Client: The target is a prophage protein with this sequence: MEKKVIIGGKEVRLVSSGATPIFYKNAFKADFFEDFGEIMEIADTASKAKKGQEMKALLPMFKSGQIAKLYNFMWVYAKNADQSIKPLDEWIESFDEFPLFDFLQELMDLMMSSITTKKG

The starting binder is a nanobody: EVQLVESGGGVVQPGGSLRLSCAASGFFLLFYNMYWYRQAAGIERELIARIRLTGRIDYVDSVKGRFTISRDNSENTMYLQMNSLRAEDTGLYYCAKRSSRYGRGSYPIWGQGTLVTVSS

This is the structural model for those sequences.
């Protein structure tokens, strides 16, 4: 699955693959499926918020560190699409803005395709 | 609906301290590079501090060691702690973010400013 998003005025390609969980673990020393579960909690919180109050519902989650994991997923899918991008911190700093919640649906689609893809 | 509201300005004696606040609405400030600027009468706005998406912080030499930028992402608020204030720190203080458009550079979005006066 491939998605294209505009981040900070730049087009960014995001590609999923069946090997994504292994790449994620190697890059971040963290379990893809465990972190996936935390992203699902963010998405659930956003979907249950009253229209126009998503920001109020999501602000408390910033202190749990869950939001930072969204950067990990974005980077892995961007790296799948373009092997020449820099490591996470350098890559993020190439943008003036990175409004992660604007891309949450695209990210969820890619993440779901990563876990439903059968090998062989 | 994007707004930045500065507060905490006032009159203080040399050597004193003030803490400025920048409350953001309509966006999550965590996802943007955020800036403090100041403007003395008859002079162009001057960048004095920046906090990047990654949390990395830069100061100009004239405030380094005296001013501290910070943010509270769960309150969607950025701060500027100003210590050892000098007469030359007098001016209108602005917080800012930059917005980007596809295929074009970024442009600043400002608050209204808060006045800091350092006088005996």

Where do they meet?

Consultant: All the structures and binding outcomes here are computed predictions, not assay measurements. Numbering runs sequentially along each chain, not by an antibody scheme.

The binder's CDR1 loop sets F28, L30 and F31 against a hydrophobic target surface that includes M55, L58, F62, I67, F98 and F101. The backbones of binder F31 and N33 hydrogen-bond to those of target F98 and D96. In CDR2, R52 and R56 form salt bridges with target E93, while CDR3 reaches target I6, G8, G9 and D96. Each round mutates the parent, meaning the best design so far.

Client: Judge the binder mutation Y102W: does predicted binding drop?

Consultant: Yes, it drops. In the parent, Y102 of CDR3 rests against target I6. Tryptophan is bulkier and may fit less easily, but the variant cannot be placed reliably on the target, so that is a guess. The parent stays.

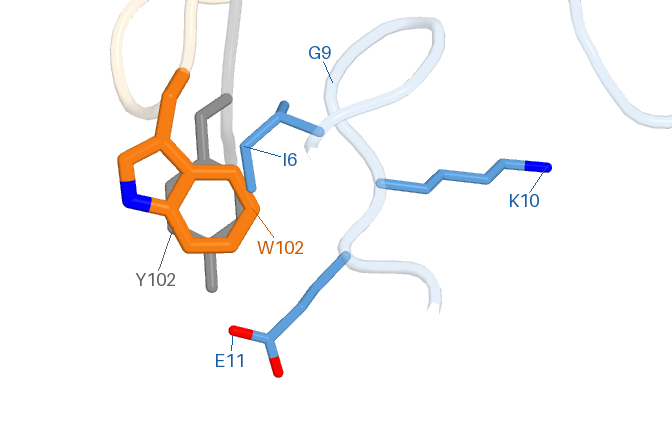
Y102W near target I6, G9, K10 and E11, with the old side chain gray, the new one orange and target residues blue. Dashes in these pictures mark polar contacts in a single prediction; some don't hold up in repeat predictions, and the text doesn't count them.

Client: Tag the prediction for F28P, S100G and R104E together: better, worse or tie?

Consultant: Far worse, with no dependable bound structure. In the parent, F28 lies against target M55, L58, L59, F62 and F101, binder S100 meets target G8, and binder R104 has no stable contact. Trading a well-packed ring for proline, which also constrains the backbone, is a plausible cause, but the mutations cannot be separated.

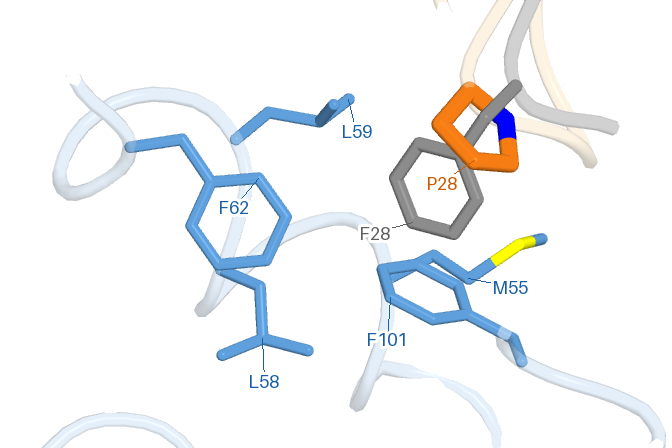
F28P with target M55, L58, L59, F62 and F101.

Client: Is S99T a predicted improvement over the parent?

Consultant: Yes, an improvement, and it carries forward. Serine and threonine at this CDR3 position both only graze target E97, but binder F31 gains contact with target F62. The branched threonine may steady the loop, though its own contacts do not explain the gain.

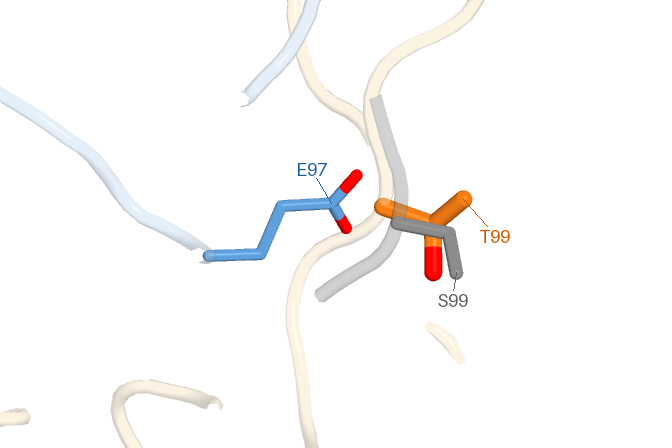
S99T beside target E97.

Client: Is the Y32R variant expected to bind less well than this new parent?

Consultant: Yes, less well. Binder Y32, in CDR1, leans on target E97. Arginine keeps that contact and adds a salt bridge, and binder K97 forms one with the same glutamate. However, binder F28 and F31 lose target F62, and binder L53 loses target F95. The new charge pairs apparently do not repay the lost hydrophobic packing.

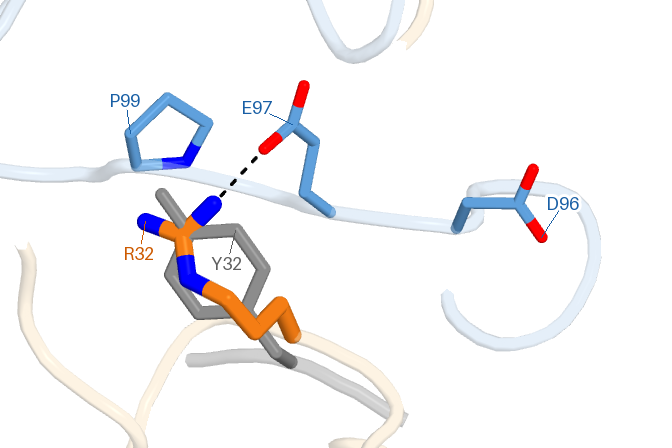
Y32R with target D96, E97 and P99.

Client: Would L53F help or hurt the modelled interaction?

Consultant: Hurt. Binder L53, in CDR2, sits against target I92, F95 and E97, and phenylalanine also reaches target Y71, D96 and F98. Binder N33 and R52 gain hydrogen bonds to the target backbone, but N33 gives up its packing and backbone pairing with target D96, and binder F31 loses target F62. The larger ring seems to make room at its neighbours' expense.

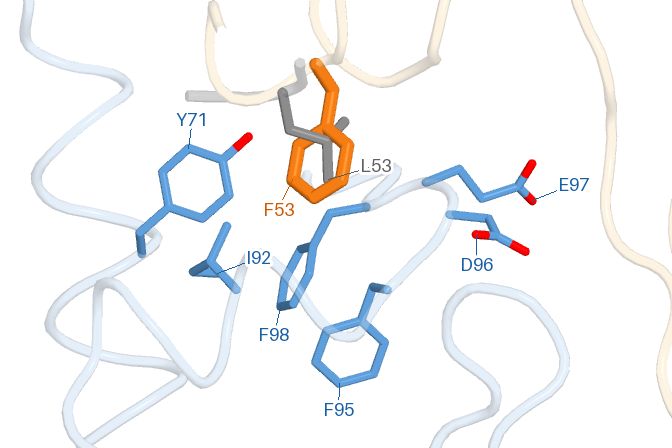
L53F among target Y71, I92, F95, D96, E97 and F98.

Client: Is predicted binding lower or higher after F28M, R52N and K97G?

Consultant: Much lower. Methionine replaces the ring lying on target M55, L58, F62 and F101, asparagine removes a charge paired with target E93, and glycine replaces a CDR3 lysine that only brushes target E97. The resulting complex is too uncertain to read, and no single mutation can take the blame.

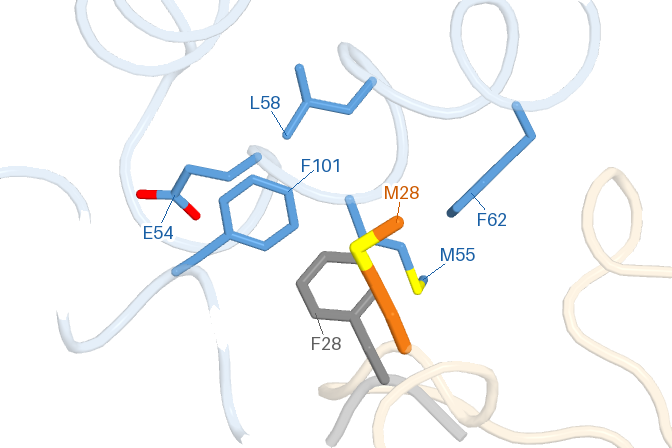
F28M with target E54, M55, L58, F62 and F101.

Client: Judge F28A, F31L and L53F together: does computed binding drop?

Consultant: Yes, steeply, and no trustworthy arrangement emerges. In the parent, F31 nestles among target F62, F98, P99, L100 and F101, next to the patch that binder F28 covers. Shrinking both rings probably leaves that surface poorly filled, although L53F, unfavorable alone, may contribute.

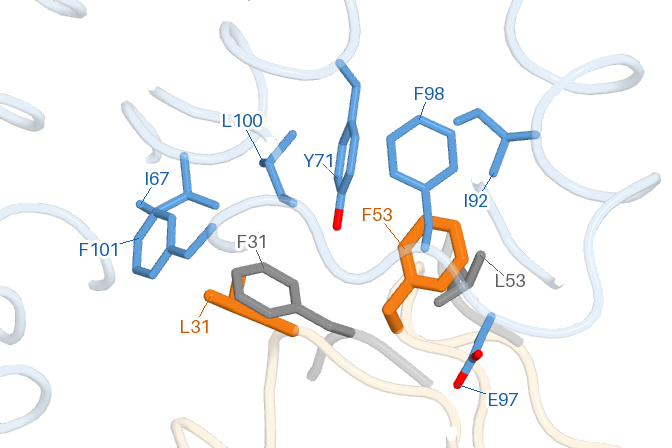
F31L and L53F with target I67, Y71, I92, F98, L100 and F101.

Client: How would you tag the prediction for F31L alone: better, worse or tie?

Consultant: Far worse, so this mutation is damaging by itself. Leucine is hydrophobic but lacks the broad, flat face that the parent offers target F62, F98 and F101. The new contacts cannot be modelled reliably, but I infer that this pocket needs the ring's size or shape.

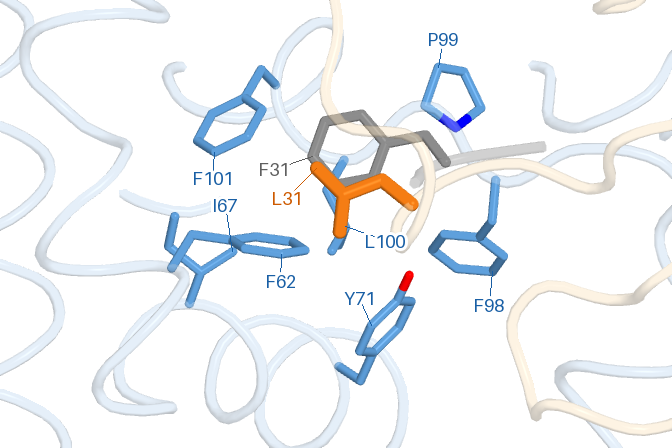
F31L among target F62, I67, F98, P99, L100 and F101.

Client: Does S100Y improve on the parent's predicted binding?

Consultant: No, it's on par, so serine stays. Binder S100 touches target G8 and hydrogen-bonds to its backbone. Tyrosine loses that bond, spreads over target G8 and G9, and makes a backbone hydrogen bond to target E97. It looks like an even trade.

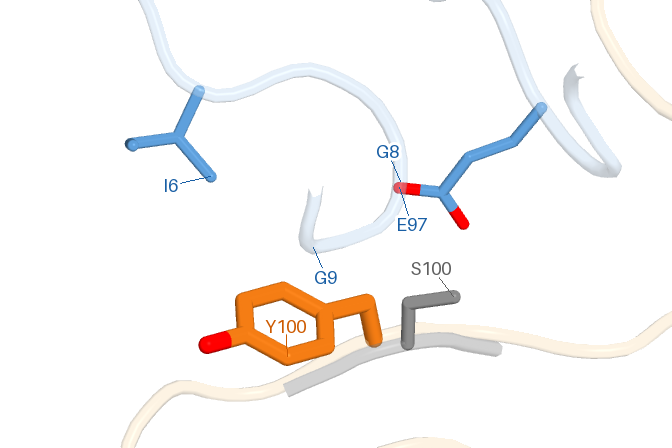
S100Y with target I6, G8, G9 and E97.

Client: Is the F28I variant predicted to bind less well than the parent?

Consultant: Yes, less well. Isoleucine keeps target M55, F62 and F101 but no longer reaches L58. Binder S100 gains a backbone hydrogen bond to target E97, apparently too little to compensate. The patch seems to suit the longer, flatter phenylalanine.

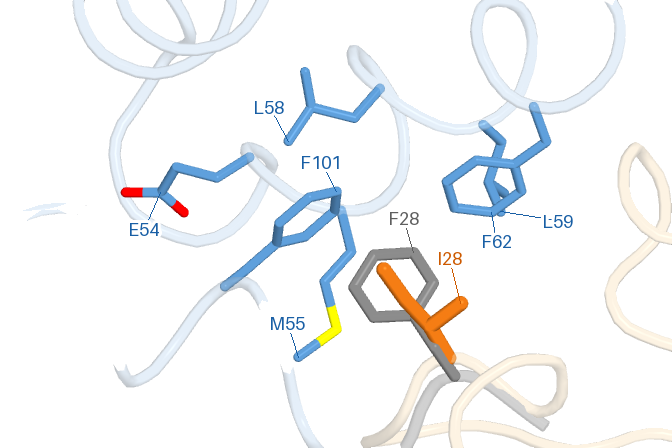
F28I with target M55, L58, L59, F62 and F101.

Client: Would Y32K help or hurt, according to the predictions?

Consultant: Hurt, and badly. The parent's tyrosine lies against target E97, while the lysine variant has no reliable placement to inspect. Since arginine also loses here, the ring's packing probably matters more than a positive charge facing the glutamate.

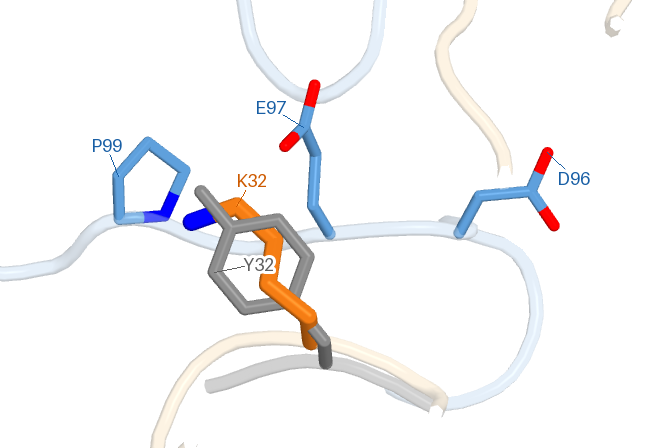
Y32K with target D96, E97 and P99.

Client: Is computed binding lower or higher after R52N, K97R and R101T?

Consultant: Neither; essentially the same, and the parent stays. Binder position 52 loses its salt bridge and now only skims target E93. In CDR3, positions 97 and 101 lose their faint contacts with target E97 and G9, while binder S100 gains a backbone hydrogen bond to target E97. The salt bridge appears dispensable, at least in this combination.

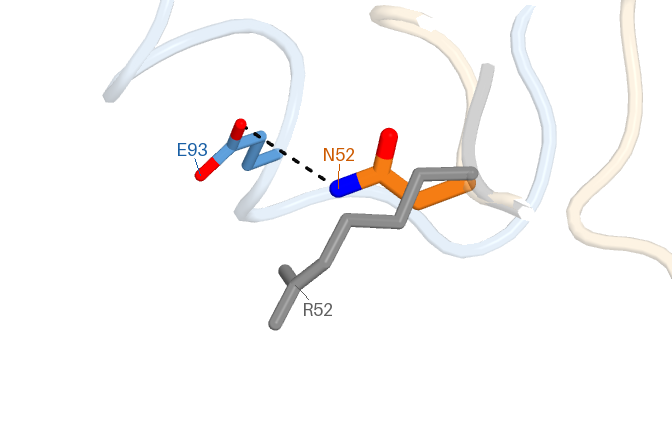
R52N beside target E93.

Client: Judge L30V: does predicted binding drop?

Consultant: No, it climbs, and V30 joins T99 in the parent. Both leucine and valine at this CDR1 position touch target F62, so the contacts leave the gain unexplained. Valine has fewer side-chain conformations and might give up less freedom on binding.

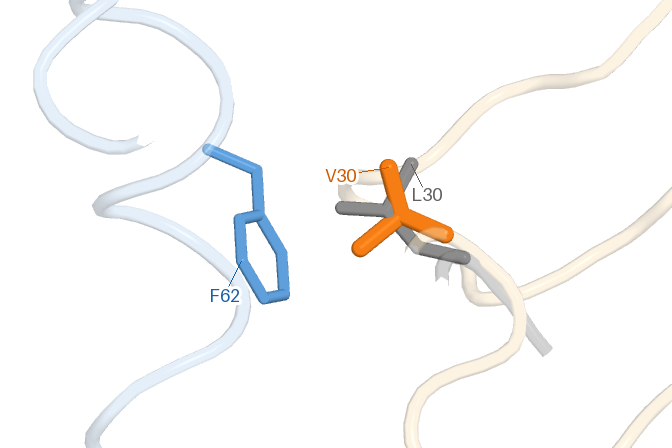
L30V beside target F62.

Client: Tag G26Y against that parent: better, worse or tie?

Consultant: A predicted tie, so it is not kept. Glycine at this CDR1 position hardly meets target M55, and tyrosine does no more. The added ring seems to find little to lie against.

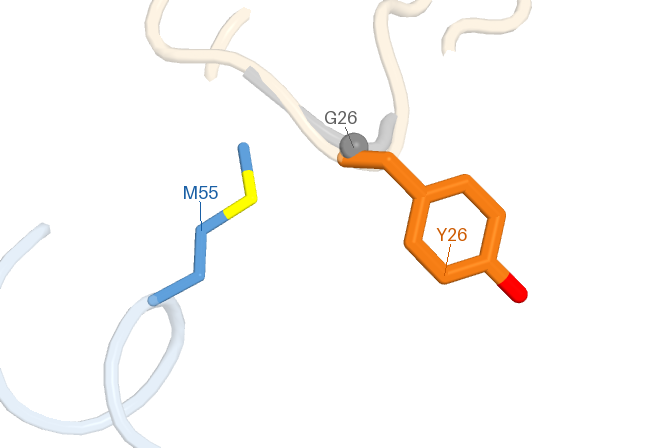
G26Y near target M55.

Client: Is R98H an improvement in the predictions?

Consultant: No, it's on par, and the parent is unchanged. This CDR3 arginine brushes target D96 and E97, and histidine brushes only E97. Arginine forms no salt bridge with either, which may be why its charge is not missed.

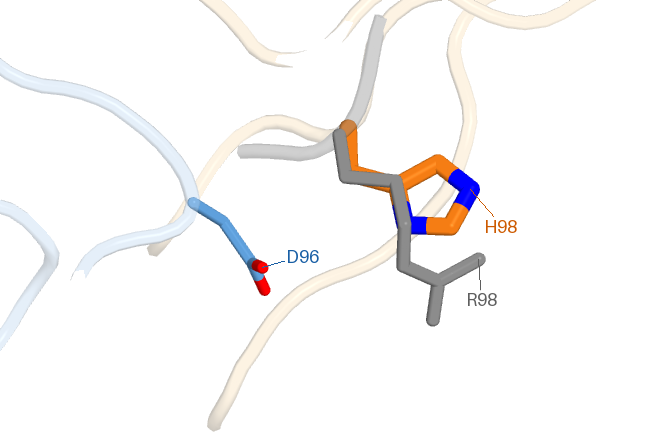
R98H near target D96.

Client: With R98H, S100H and P108L together, is the design expected to bind less well?

Consultant: No, it is predicted to bind far better, and all three CDR3 mutations carry forward. Binder H98 now presses against target D96 and E97, which arginine only grazed. Binder H100 extends serine's contact with target G8 to G9 and makes a backbone hydrogen bond to target E97. Binder L53 also gains target D96, while neither proline nor leucine at binder position 108 makes a lasting contact.

R98H alone ties, as does S100Y on an earlier parent with contacts like those of H100. The mutations may therefore cooperate, perhaps with the loss of proline letting the loop settle closer, but none earns the credit individually.

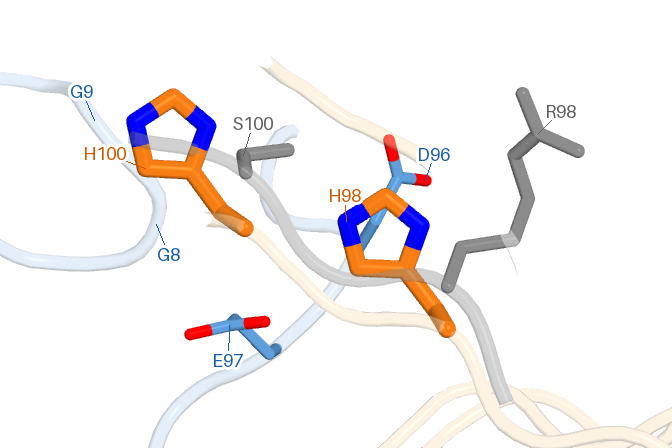
S100H and R98H with target G8, G9, D96 and E97.

Client: Would G26R, T54I and Y102E help or hurt the modelled interaction?

Consultant: Neither, really, so they are not kept. In CDR2, isoleucine loses threonine's hydrogen bond to target E93, retains packing with target I92 and E93, and adds D89. Binder L53 gains target F95, so extra packing may offset the lost bond. Binder position 26 still only grazes target M55, and binder position 102 has no stable contact before or after.

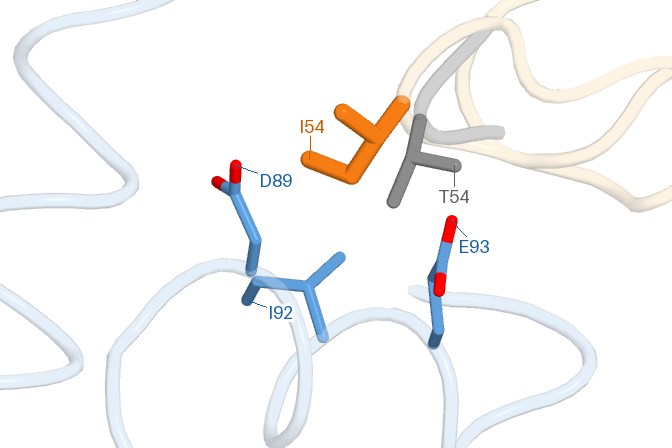
T54I with target D89, I92 and E93.

Client: Is predicted binding lower or higher after F27N?

Consultant: Lower. Either residue at this CDR1 position makes only glancing contact with target M55. Elsewhere, binder H98 loses its packing against target E97 and gains a hydrogen bond to target D96, and binder L53 gains target F95. These shifts give no clear explanation, though the ring may support the shape of CDR1.

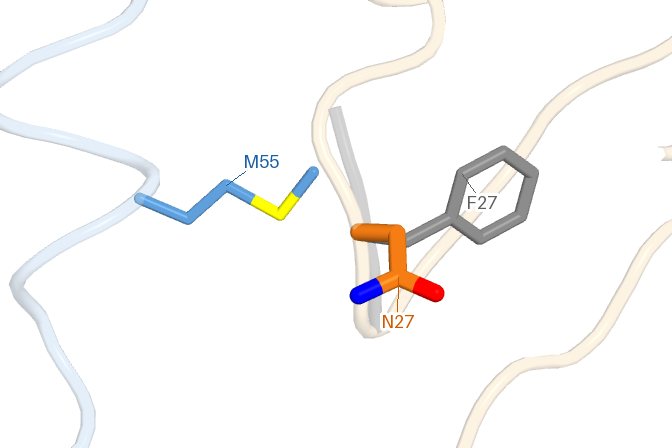
F27N near target M55.

Client: Which design comes out best overall?

Consultant: The one carrying L30V, R98H, S99T, S100H and P108L. It is predicted to bind far better than the start, with a confidently modelled interface.

Its sequence is: EVQLVESGGGVVQPGGSLRLSCAASGFFLVFYNMYWYRQAAGIERELIARIRLTGRIDYVDSVKGRFTISRDNSENTMYLQMNSLRAEDTGLYYCAKHTHRYGRGSYLIWGQGTLVTVSS

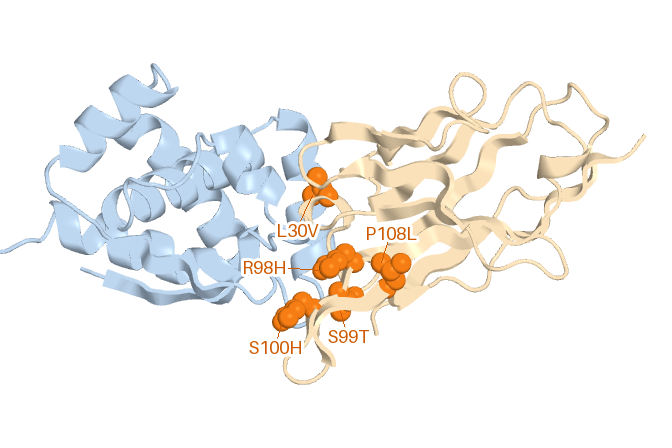
The whole final complex, with the target pale blue, the binder pale orange and side chains that differ from the start as orange spheres.

Client: What does this target want from a binder?

Consultant: The predictions favor phenylalanines at binder positions 28 and 31, covering the hydrophobic surface around target F62 and F101, with a compact valine at binder position 30. Along the target stretch from I92 to F98, they favor binder Y32, a leucine at 53, and backbone pairing through F31 and N33. In CDR3 they favor T99 and the combination of H98, H100 and L108, with the histidines against target D96, E97, G8 and G9.

Binder position 26 is tolerant, as are 52 and 54 in the combinations tried. The predictions argue against giving up the binder's rings at 27, 28 or 31, enlarging 53 to phenylalanine, putting tryptophan at 102, or placing a positive charge at 32. Even beside the target's acidic residues, they favor preserving close packing over adding salt bridges.